# Shaping a Minibinder Against an RloB Domain

The target was an RloB domain-containing protein from Bacillota, and the sequence used may represent a single domain of it.

Target sequence: MGVQLIFAVETNKKCNSDWIYIKDTVEHFYAYERTQLKLSVVYLDGKGNYSSKKKQKEIDSLISQYRTTSKTNQSKVICCFDCDDYDSKQEDLKFLEDAEKFCKDKGYEFVWFCKDVEQVYIGKRVADMQKKKEAANFKAKKRIEEVIPENLTAVKYRVNKSNIMKVLDQCPGVVRKMK

The site centered on the target's C-terminal stretch, from helical D169 and Q170 through the loop that runs on to K179. Beside it lay the N-terminus, a loop bearing E33 and Q36, and a loop and strand bearing T72 and Q74. The starting binder had 69 residues and three helices.

Starting design: SIEEFVRSKARLARQFGFASLYIRGARQLLDFAPGLSPGERERLFRRAERIFRRADAARRRREAREGRQ

Modelled complex:
């Protein structure tokens, strides 16, 4: 019996910066049985694609493939979004409200990074052309060790914060490590 | 807190399994919890362990009724 956690992230395979931070979070802060937990990623290639037929079919395929190895295998879908200018642009706030409702309706988990993933993990925004390099550097220097879990357990949108560990704490198949 | 951990993870264990992982998690959490005597740690651990084993048994009974392998 196993569980697959499927993370739907805004980026793509070529520039997978957000997945690097998310994967490091799981691997650094949580314990799990490697034979009973599978981590999978779906690259949305733009946050607006979260509900597209193509991406939903990709998610459904991952769920089905995991179940073929055992009928007791189960999957949890976790959609991850930047907050962007939710506090000053109505369209950004509307997007988050729509995405959260979609996740609720689908039984997906809703993860946010305020105002974006780099702000949360590095403490500053990063220009688009530097995002890949900064994420690679973050991983290579093991900067996840400097991240304070309290920044990742927020319940409402706040700059430099995320709810990712609030969500992960409730996911099957993982428990927080104690240092 | 250990109480929140047990409540949350017991619910997950009934639905998804992983009782052994949660039992180990409870041990670790109690080993690092401040303000507990060794006797309190052991008593709380045994209670958590019993709760997780019961959750796993309930899951196994449900899956047997549903015809799952």
């Amino acid at each position: 019996m196993g569980v697959q956690l499927i993370f739907a992230v805004e980026t793509n395979k070529k520039c997978n910066s957000d997945w690097i931070y998310i994967k490091d979070t799981v691997e650094h802060f949580y314990a799990y049985e490697r034979t009973q937990l599978k981590l999978s990623v779906v690259y949305l290639d733009g946050k607006g694609n979260y509900s597209s037929k193509k991406k939903q079919k990709e998610i459904d395929s991952l769920i089905s493939q995991y179940r073929t190895t055992s009928k007791t295998n189960q999957s949890k879908v976790i959609c991850c979004f930047d907050c962007d200018d939710y506090d000053s642009k109505q369209e950004d706030l509307k997007f988050l409200e729509d995405a959260e409702k979609f996740c609720k309706d689908k039984g997906y988990e809703f993860v946010w990074f305020c105002k974006d993933v780099e702000q949360v993990y590095i403490g500053k925004r990063v220009a688009d052309m530097q995002k890949k390099k900064e994420a690679a550097n973050f991983k290579a220097k093991k900067r996840i060790e400097e991240v304070i879990p309290e920044n990742l357990t927020a319940v409402k949108y706040r700059v430099n914060k995320s709810n990712i560990m609030k969500v992960l704490d409730q996911c099957p198949g993982v428990v927080r490590k104690m240092k | 807190s250990i109480e929140e951990f047990v409540r949350s993870k017991a619910r997950l264990a009934r639905q998804f399994g992983f009782a052994s992982l949660y039992i180990r998690g409870a041990r670790q959490l109690l080993d690092f919890a401040p303000g507990l005597s060794p006797g309190e740690r052991e008593r709380l651990f045994r209670r958590a362990e019993r709760i997780f084993r019961r959750a796993d048994a309930a899951r196994r009974r449900r899956e047997a009724r549903e015809g799952r392998q």

All structures and effects on binding described here came from computation, not measurement. Each candidate was made from the running best and compared with it. Mutations came in pairs, so their individual contributions could only be inferred.

## The helices facing the C-terminal stretch

The first candidate, Q28L/L29I, was predicted to diminish binding severely. In helix 2 of the binder, Q28 had packed against target M178 and hydrogen-bonded to its backbone, while L29 had only grazed it. Leucine cannot form that hydrogen bond, which may have mattered, but the candidate found no reliable binding position from which to judge.

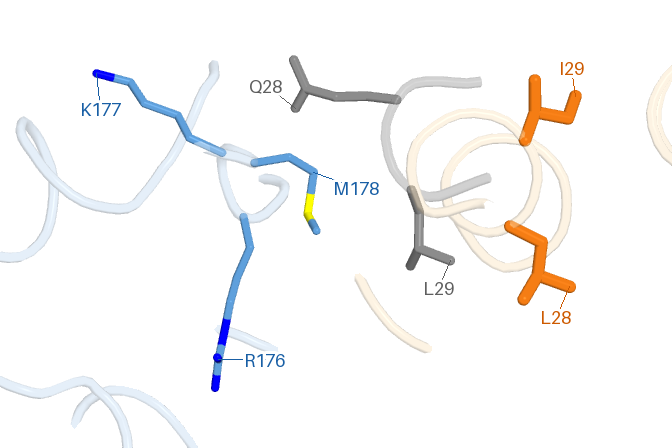
Q28L/L29I overlaid on the earlier design's pose near target R176, K177 and M178, with old side chains in gray, new ones in orange and target residues in blue. Dashes in these pictures mark polar contacts in a single prediction; the text goes by what most predictions agree on, which may be fewer bonds.

S8T/F16Y, in helix 1, gave a better predicted binder. Binder S8 had hydrogen-bonded to target Q170, whereas threonine only brushed D169 and Q170. Binder Y16 kept the phenylalanine's packing against target V3, Q74 and P172, adding a hydroxyl that might suit this partly polar surface. Elsewhere, binder L29 settled against target M178 and binder E63 against target T72. Both mutations entered the running best.

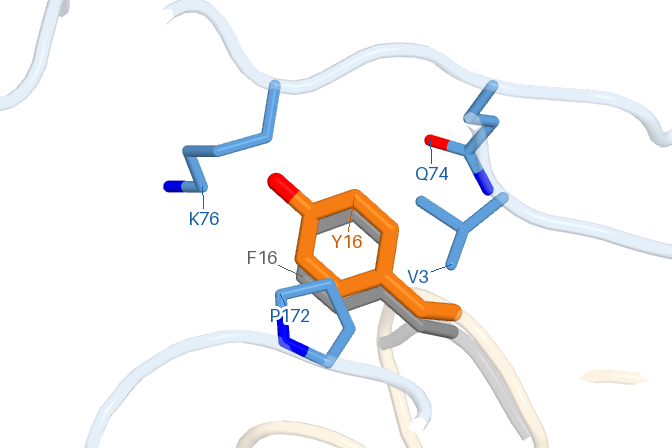
F16Y beside target V3, Q74, K76 and P172.

R11H/L21F was predicted to be highly damaging. Binder R11 had hydrogen-bonded to target Q170, but the shorter histidine made no lasting contact. In helix 2, binder F21 retained the leucine's contacts with target Y32 and G173 to V175 and also reached A31 and E33. Although binder Y16 gained a hydrogen bond to target K76, binder L12 left target P172 and binder E63 left target T72. The larger ring may have nudged the binder out of place.

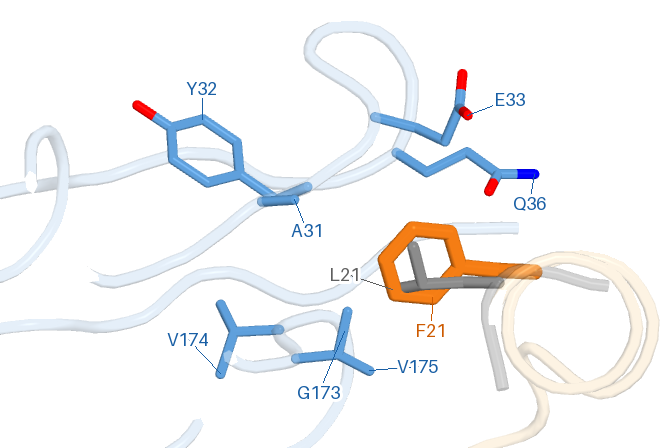
L21F among target A31, Y32, E33, Q36 and G173 to V175.

L12F/L21F was a far poorer predicted binder. The two binder leucines had rested on target P172 and on the neighboring patch around G173 to V175. With rings at both positions, no dependable complex emerged, suggesting that this surface had little room for extra bulk.

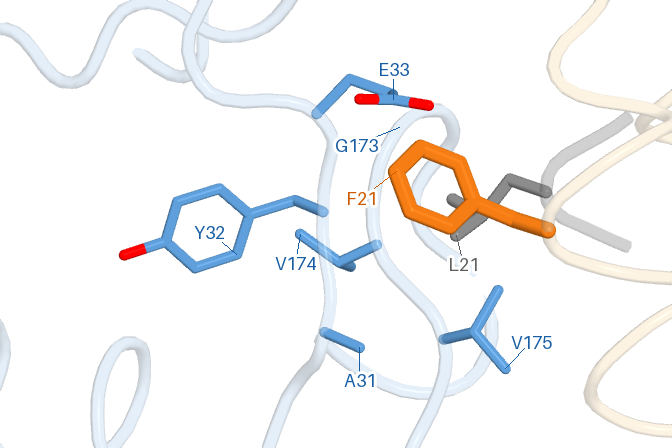
L21F near target A31, Y32, E33 and G173 to V175.

## The binder's loop, helix 3 and their neighbors

F18L/E63L was predicted to boost binding. In the loop after helix 1, binder L18 still packed against target V3 and Q36, giving up the phenylalanine's contacts with G2 and G173. In helix 3, binder L63 touched target T72 as glutamate had, perhaps more favorably because no charge had to be shielded from water.

Binder L21 lost target Y32, but binder L12 gained packing on target C171, R24 packed on target E33, and R59 hydrogen-bonded to the backbone of target T72. This candidate became the running best.

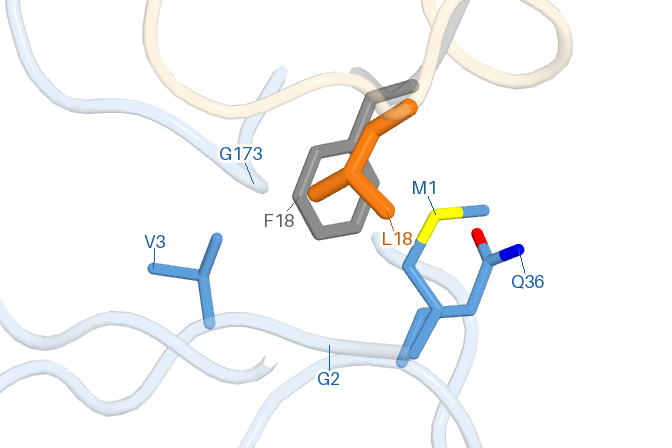
F18L beside target M1, G2, V3, Q36 and G173.

For Y16F/Y22M, predicted binding fell sharply. Binder Y16 had lain against target V3, Q74 and P172, while Y22 in helix 2 had packed on target V175 and hydrogen-bonded to the backbone of G173. The model could not place the candidate with confidence. Losing the Y22 hydrogen bond was a plausible cause, though both tyrosine hydroxyls disappeared together.

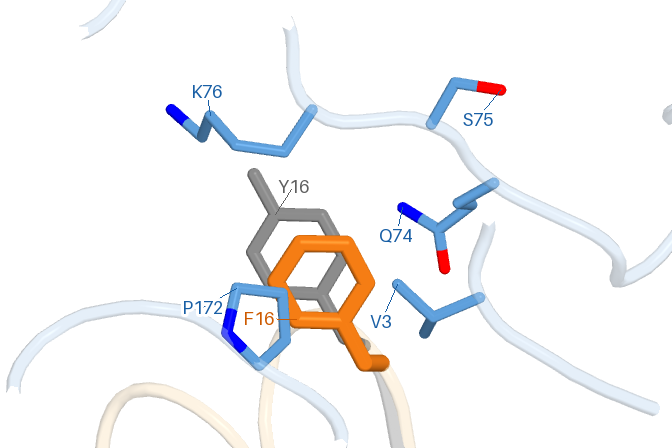
Y16F overlaid on the earlier design's pose near target V3, Q74, S75, K76 and P172.

L18I/L29I was also predicted to diminish binding greatly. Binder I18 kept target V3 and Q36 and added G2, and binder L21 regained target Y32. However, binder I29 only skimmed target M178, where leucine had packed. Isoleucine branches closer to the backbone and may have fitted less well, but these modest contact changes did not explain so large a loss.

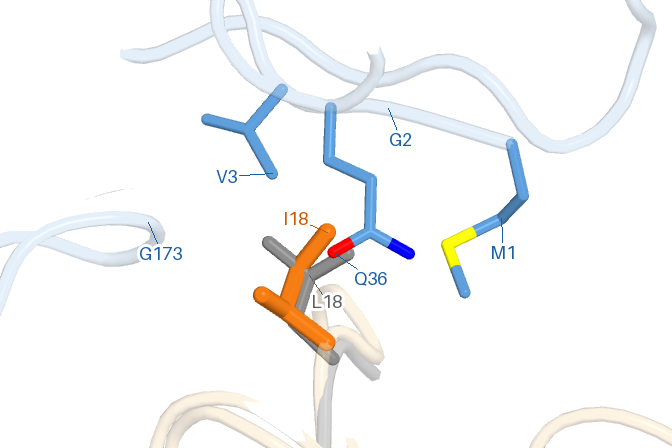
L18I beside target M1, G2, V3, Q36 and G173.

Q15E/L63F was predicted to be advantageous. Binder position 15, in helix 1, kept its hydrogen bond to target Q74, made through the binder's backbone and thus available to either residue. Binder F63 extended the packing from target T72 to Q74 as well, probably because its ring offered a broader face. Both mutations were carried forward.

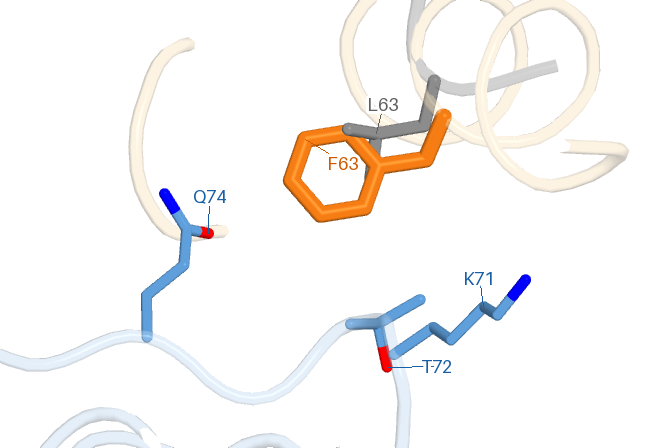
L63F beside target K71, T72 and Q74.

## Polar anchors and the packing around them

K9M/R24H made a much poorer predicted binder, with no credible docked arrangement. In helix 1, binder K9 had hydrogen-bonded to the backbone of target D169 and V174. In helix 2, binder R24 had packed against target E33 and formed a salt bridge with it. Methionine lacks lysine's hydrogen-bond donor, and histidine is shorter than arginine and usually neutral, so both anchors were probably compromised.

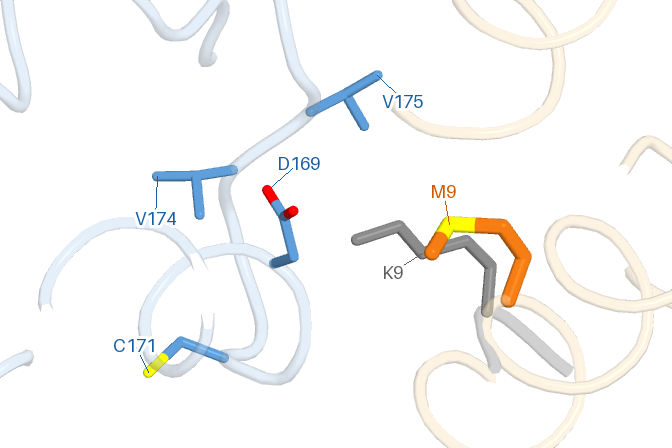
K9M overlaid on the earlier design's pose near target D169, C171, V174 and V175.

L18R/L29Y was predicted to diminish binding. Binder R18 preserved the packing on target V3 and Q36 and added a salt bridge to E33, while binder Y29 stayed against target M178. Yet binder K9 lost its hydrogen bond to target V174, and binder Y16 lost target V3. The new charge pair apparently did not repay the disturbance to existing contacts.

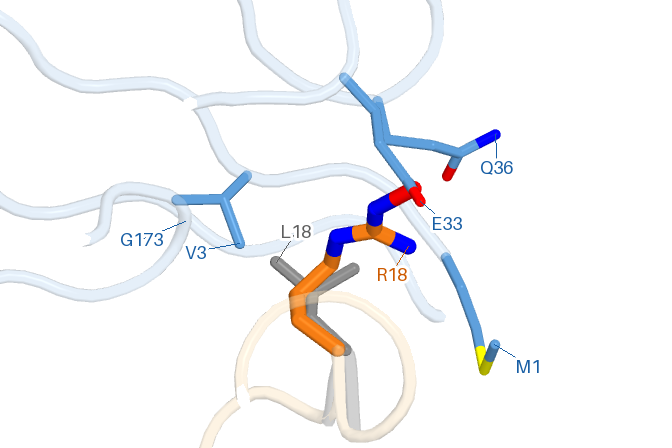
L18R near target M1, V3, E33, Q36 and G173.

Y22K/F32M was predicted to be severely damaging. It removed two rings from binder helix 2: Y22, which had engaged target G173 and V175, and F32, which had covered target M178 and K179. No trustworthy binding position remained. Flexible chains may have been poor substitutes for these flat, rigid surfaces.

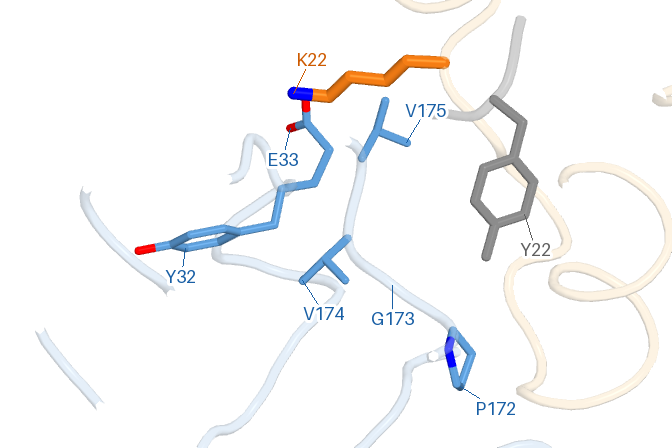
Y22K overlaid on the earlier design's pose near target Y32, E33 and P172 to V175.

With G25L/L29F, predicted binding dropped steeply, and the placement of the binder became uncertain. In helix 2, binder G25 had just grazed target V175, and L29 had packed on target M178. Glycine's slight contact need not have meant spare room, since the absence of a side chain may have let the helix approach closely.

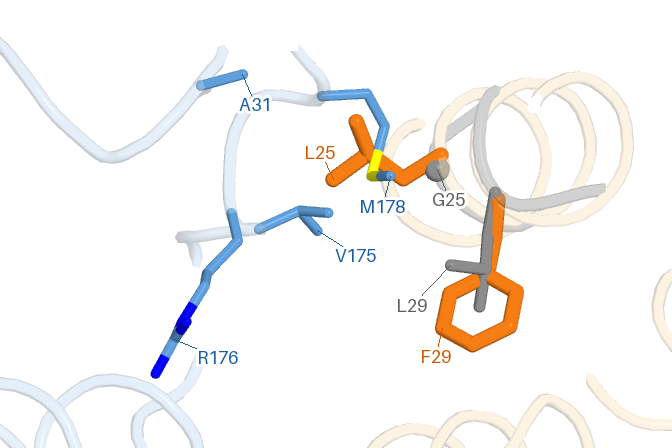
G25L/L29F overlaid on the earlier design's pose near target A31, V175, R176 and M178.

## The patches around target P172 and Q74

T8S/L12K was a far poorer predicted binder. Binder T8 had packed on target Q170 in the running best, but serine hardly reached it. Binder L12 had covered target Q170, C171 and P172, whereas lysine kept only Q170, adding a hydrogen bond to its backbone.

Binder Q28 gained packing on target M178, but the hydrogen bonds from binder K9 to target V174 and from binder R11 to target Q170 vanished, as did binder F63's contact with target Q74. Lysine seemed ill suited to the largely nonpolar C171 and P172 patch.

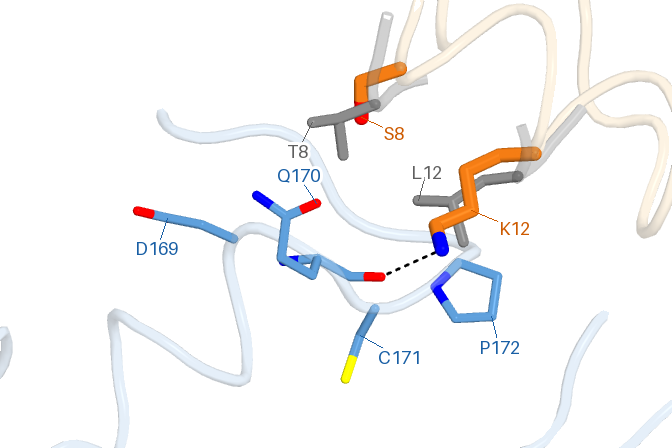
T8S/L12K beside target D169, Q170, C171 and P172.

S20L/F63Q was predicted to diminish binding. In helix 2, binder S20 had brushed target Q36, and leucine found no steady partner. Binder Q63 exchanged the ring's packing on target T72 and Q74 for a hydrogen bond to Q74, while binder R59 lost its hydrogen bonds to both. The ring may have helped hold helix 3 where R59 could reach them.

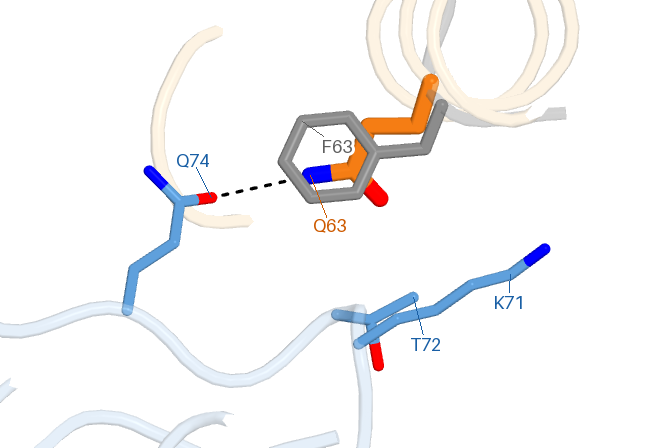
F63Q beside target K71, T72 and Q74.

L12M/Y16F, though chemically conservative, was predicted to be very damaging. Binder M12 kept target C171 and P172 but lost Q170. Binder F16 retained all the tyrosine's packing partners and added target K76, and binder K9 gained a hydrogen bond to the backbone of target C171. The contacts did not account for the size of the decline.

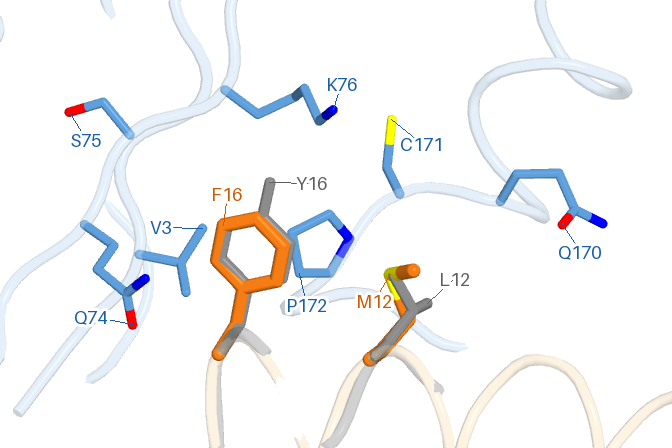
L12M/Y16F among target V3, Q74 to K76 and Q170 to P172.

F63E/Q69R gave a poorer predicted binder. Position 69, at the binder's tail, made no stable contact before or after. Binder E63 merely grazed target M1 and T72 in place of the ring's packing on T72 and Q74. Binder K9 gained a hydrogen bond to the backbone of target C171, but binder L12 lost target Q170, and binder R59 again lost its hydrogen bonds to target T72 and Q74. This was consistent with a preference for a nonpolar side chain at binder position 63.

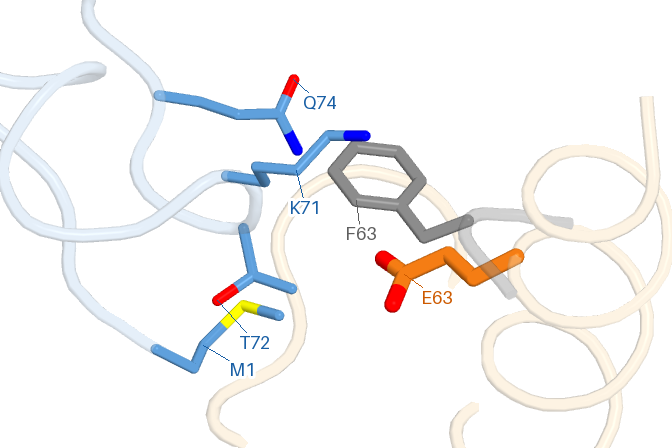
F63E near target M1, K71, T72 and Q74.

L12E/F32E was predicted to diminish binding drastically and yielded no convincing complex. Binder L12 had packed on target Q170 to P172, and binder F32 on target M178 and K179. Placing carboxylates against these largely nonpolar contact surfaces would probably have cost both packing and hydration.

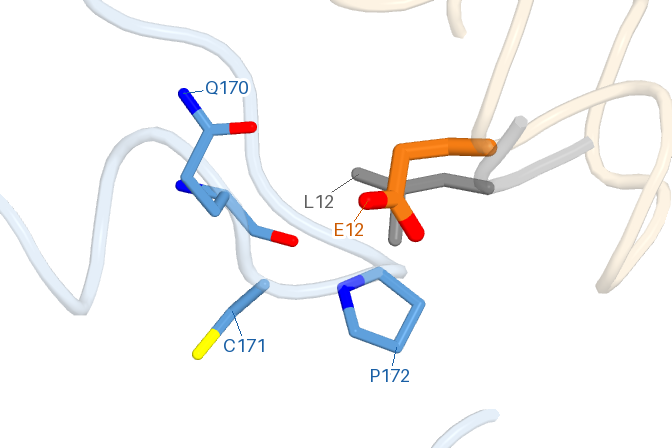
L12E near target Q170, C171 and P172.

## The interface as a whole

The best design overall was the candidate that introduced Q15E/L63F. It differed from the start by S8T/Q15E/F16Y/F18L/E63F and was a far better predicted binder, with a confidently modelled interface.

Final design: SIEEFVRTKARLAREYGLASLYIRGARQLLDFAPGLSPGERERLFRRAERIFRRADAARRRRFAREGRQ

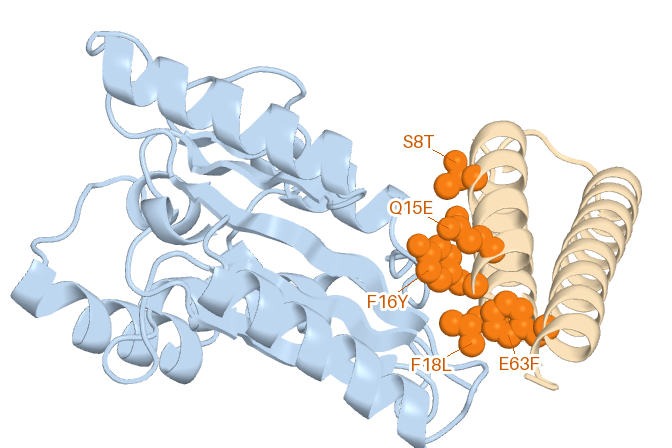
The final complex, with the target in pale blue, the binder in pale orange and side chains that differ from the start as orange spheres.

The predictions favored closely fitted packing along the target's C-terminal stretch: binder T8 on target Q170, L12 on target Q170 to P172, L21 on target G173 to V175, F5 on target V175, and L29 and F32 around target M178. Beside that stretch, they favored binder Y16 against target V3, Q74 and P172, L18 against target V3 and Q36, and an aromatic F63 over target T72 and Q74.

Polar anchors completed the favored interface. Binder K9 and Y22 hydrogen-bonded to the target backbone at D169, V174 and G173. Binder R11 reached target Q170, R24 paired with target E33, and R59 bonded to target T72 and Q74, with the backbone of binder E15 also engaging Q74.

With the caution that no mutation was tested alone, the predictions argued against extra bulk at binder positions 21 and 25, polar or charged residues at 63, replacing the leucines at 12, 18 and 29, and removing the anchors or the rings at 22 and 32. They also disfavored returning Y16 to phenylalanine. A new hydrogen bond or salt bridge was not favored when it came at the expense of established packing.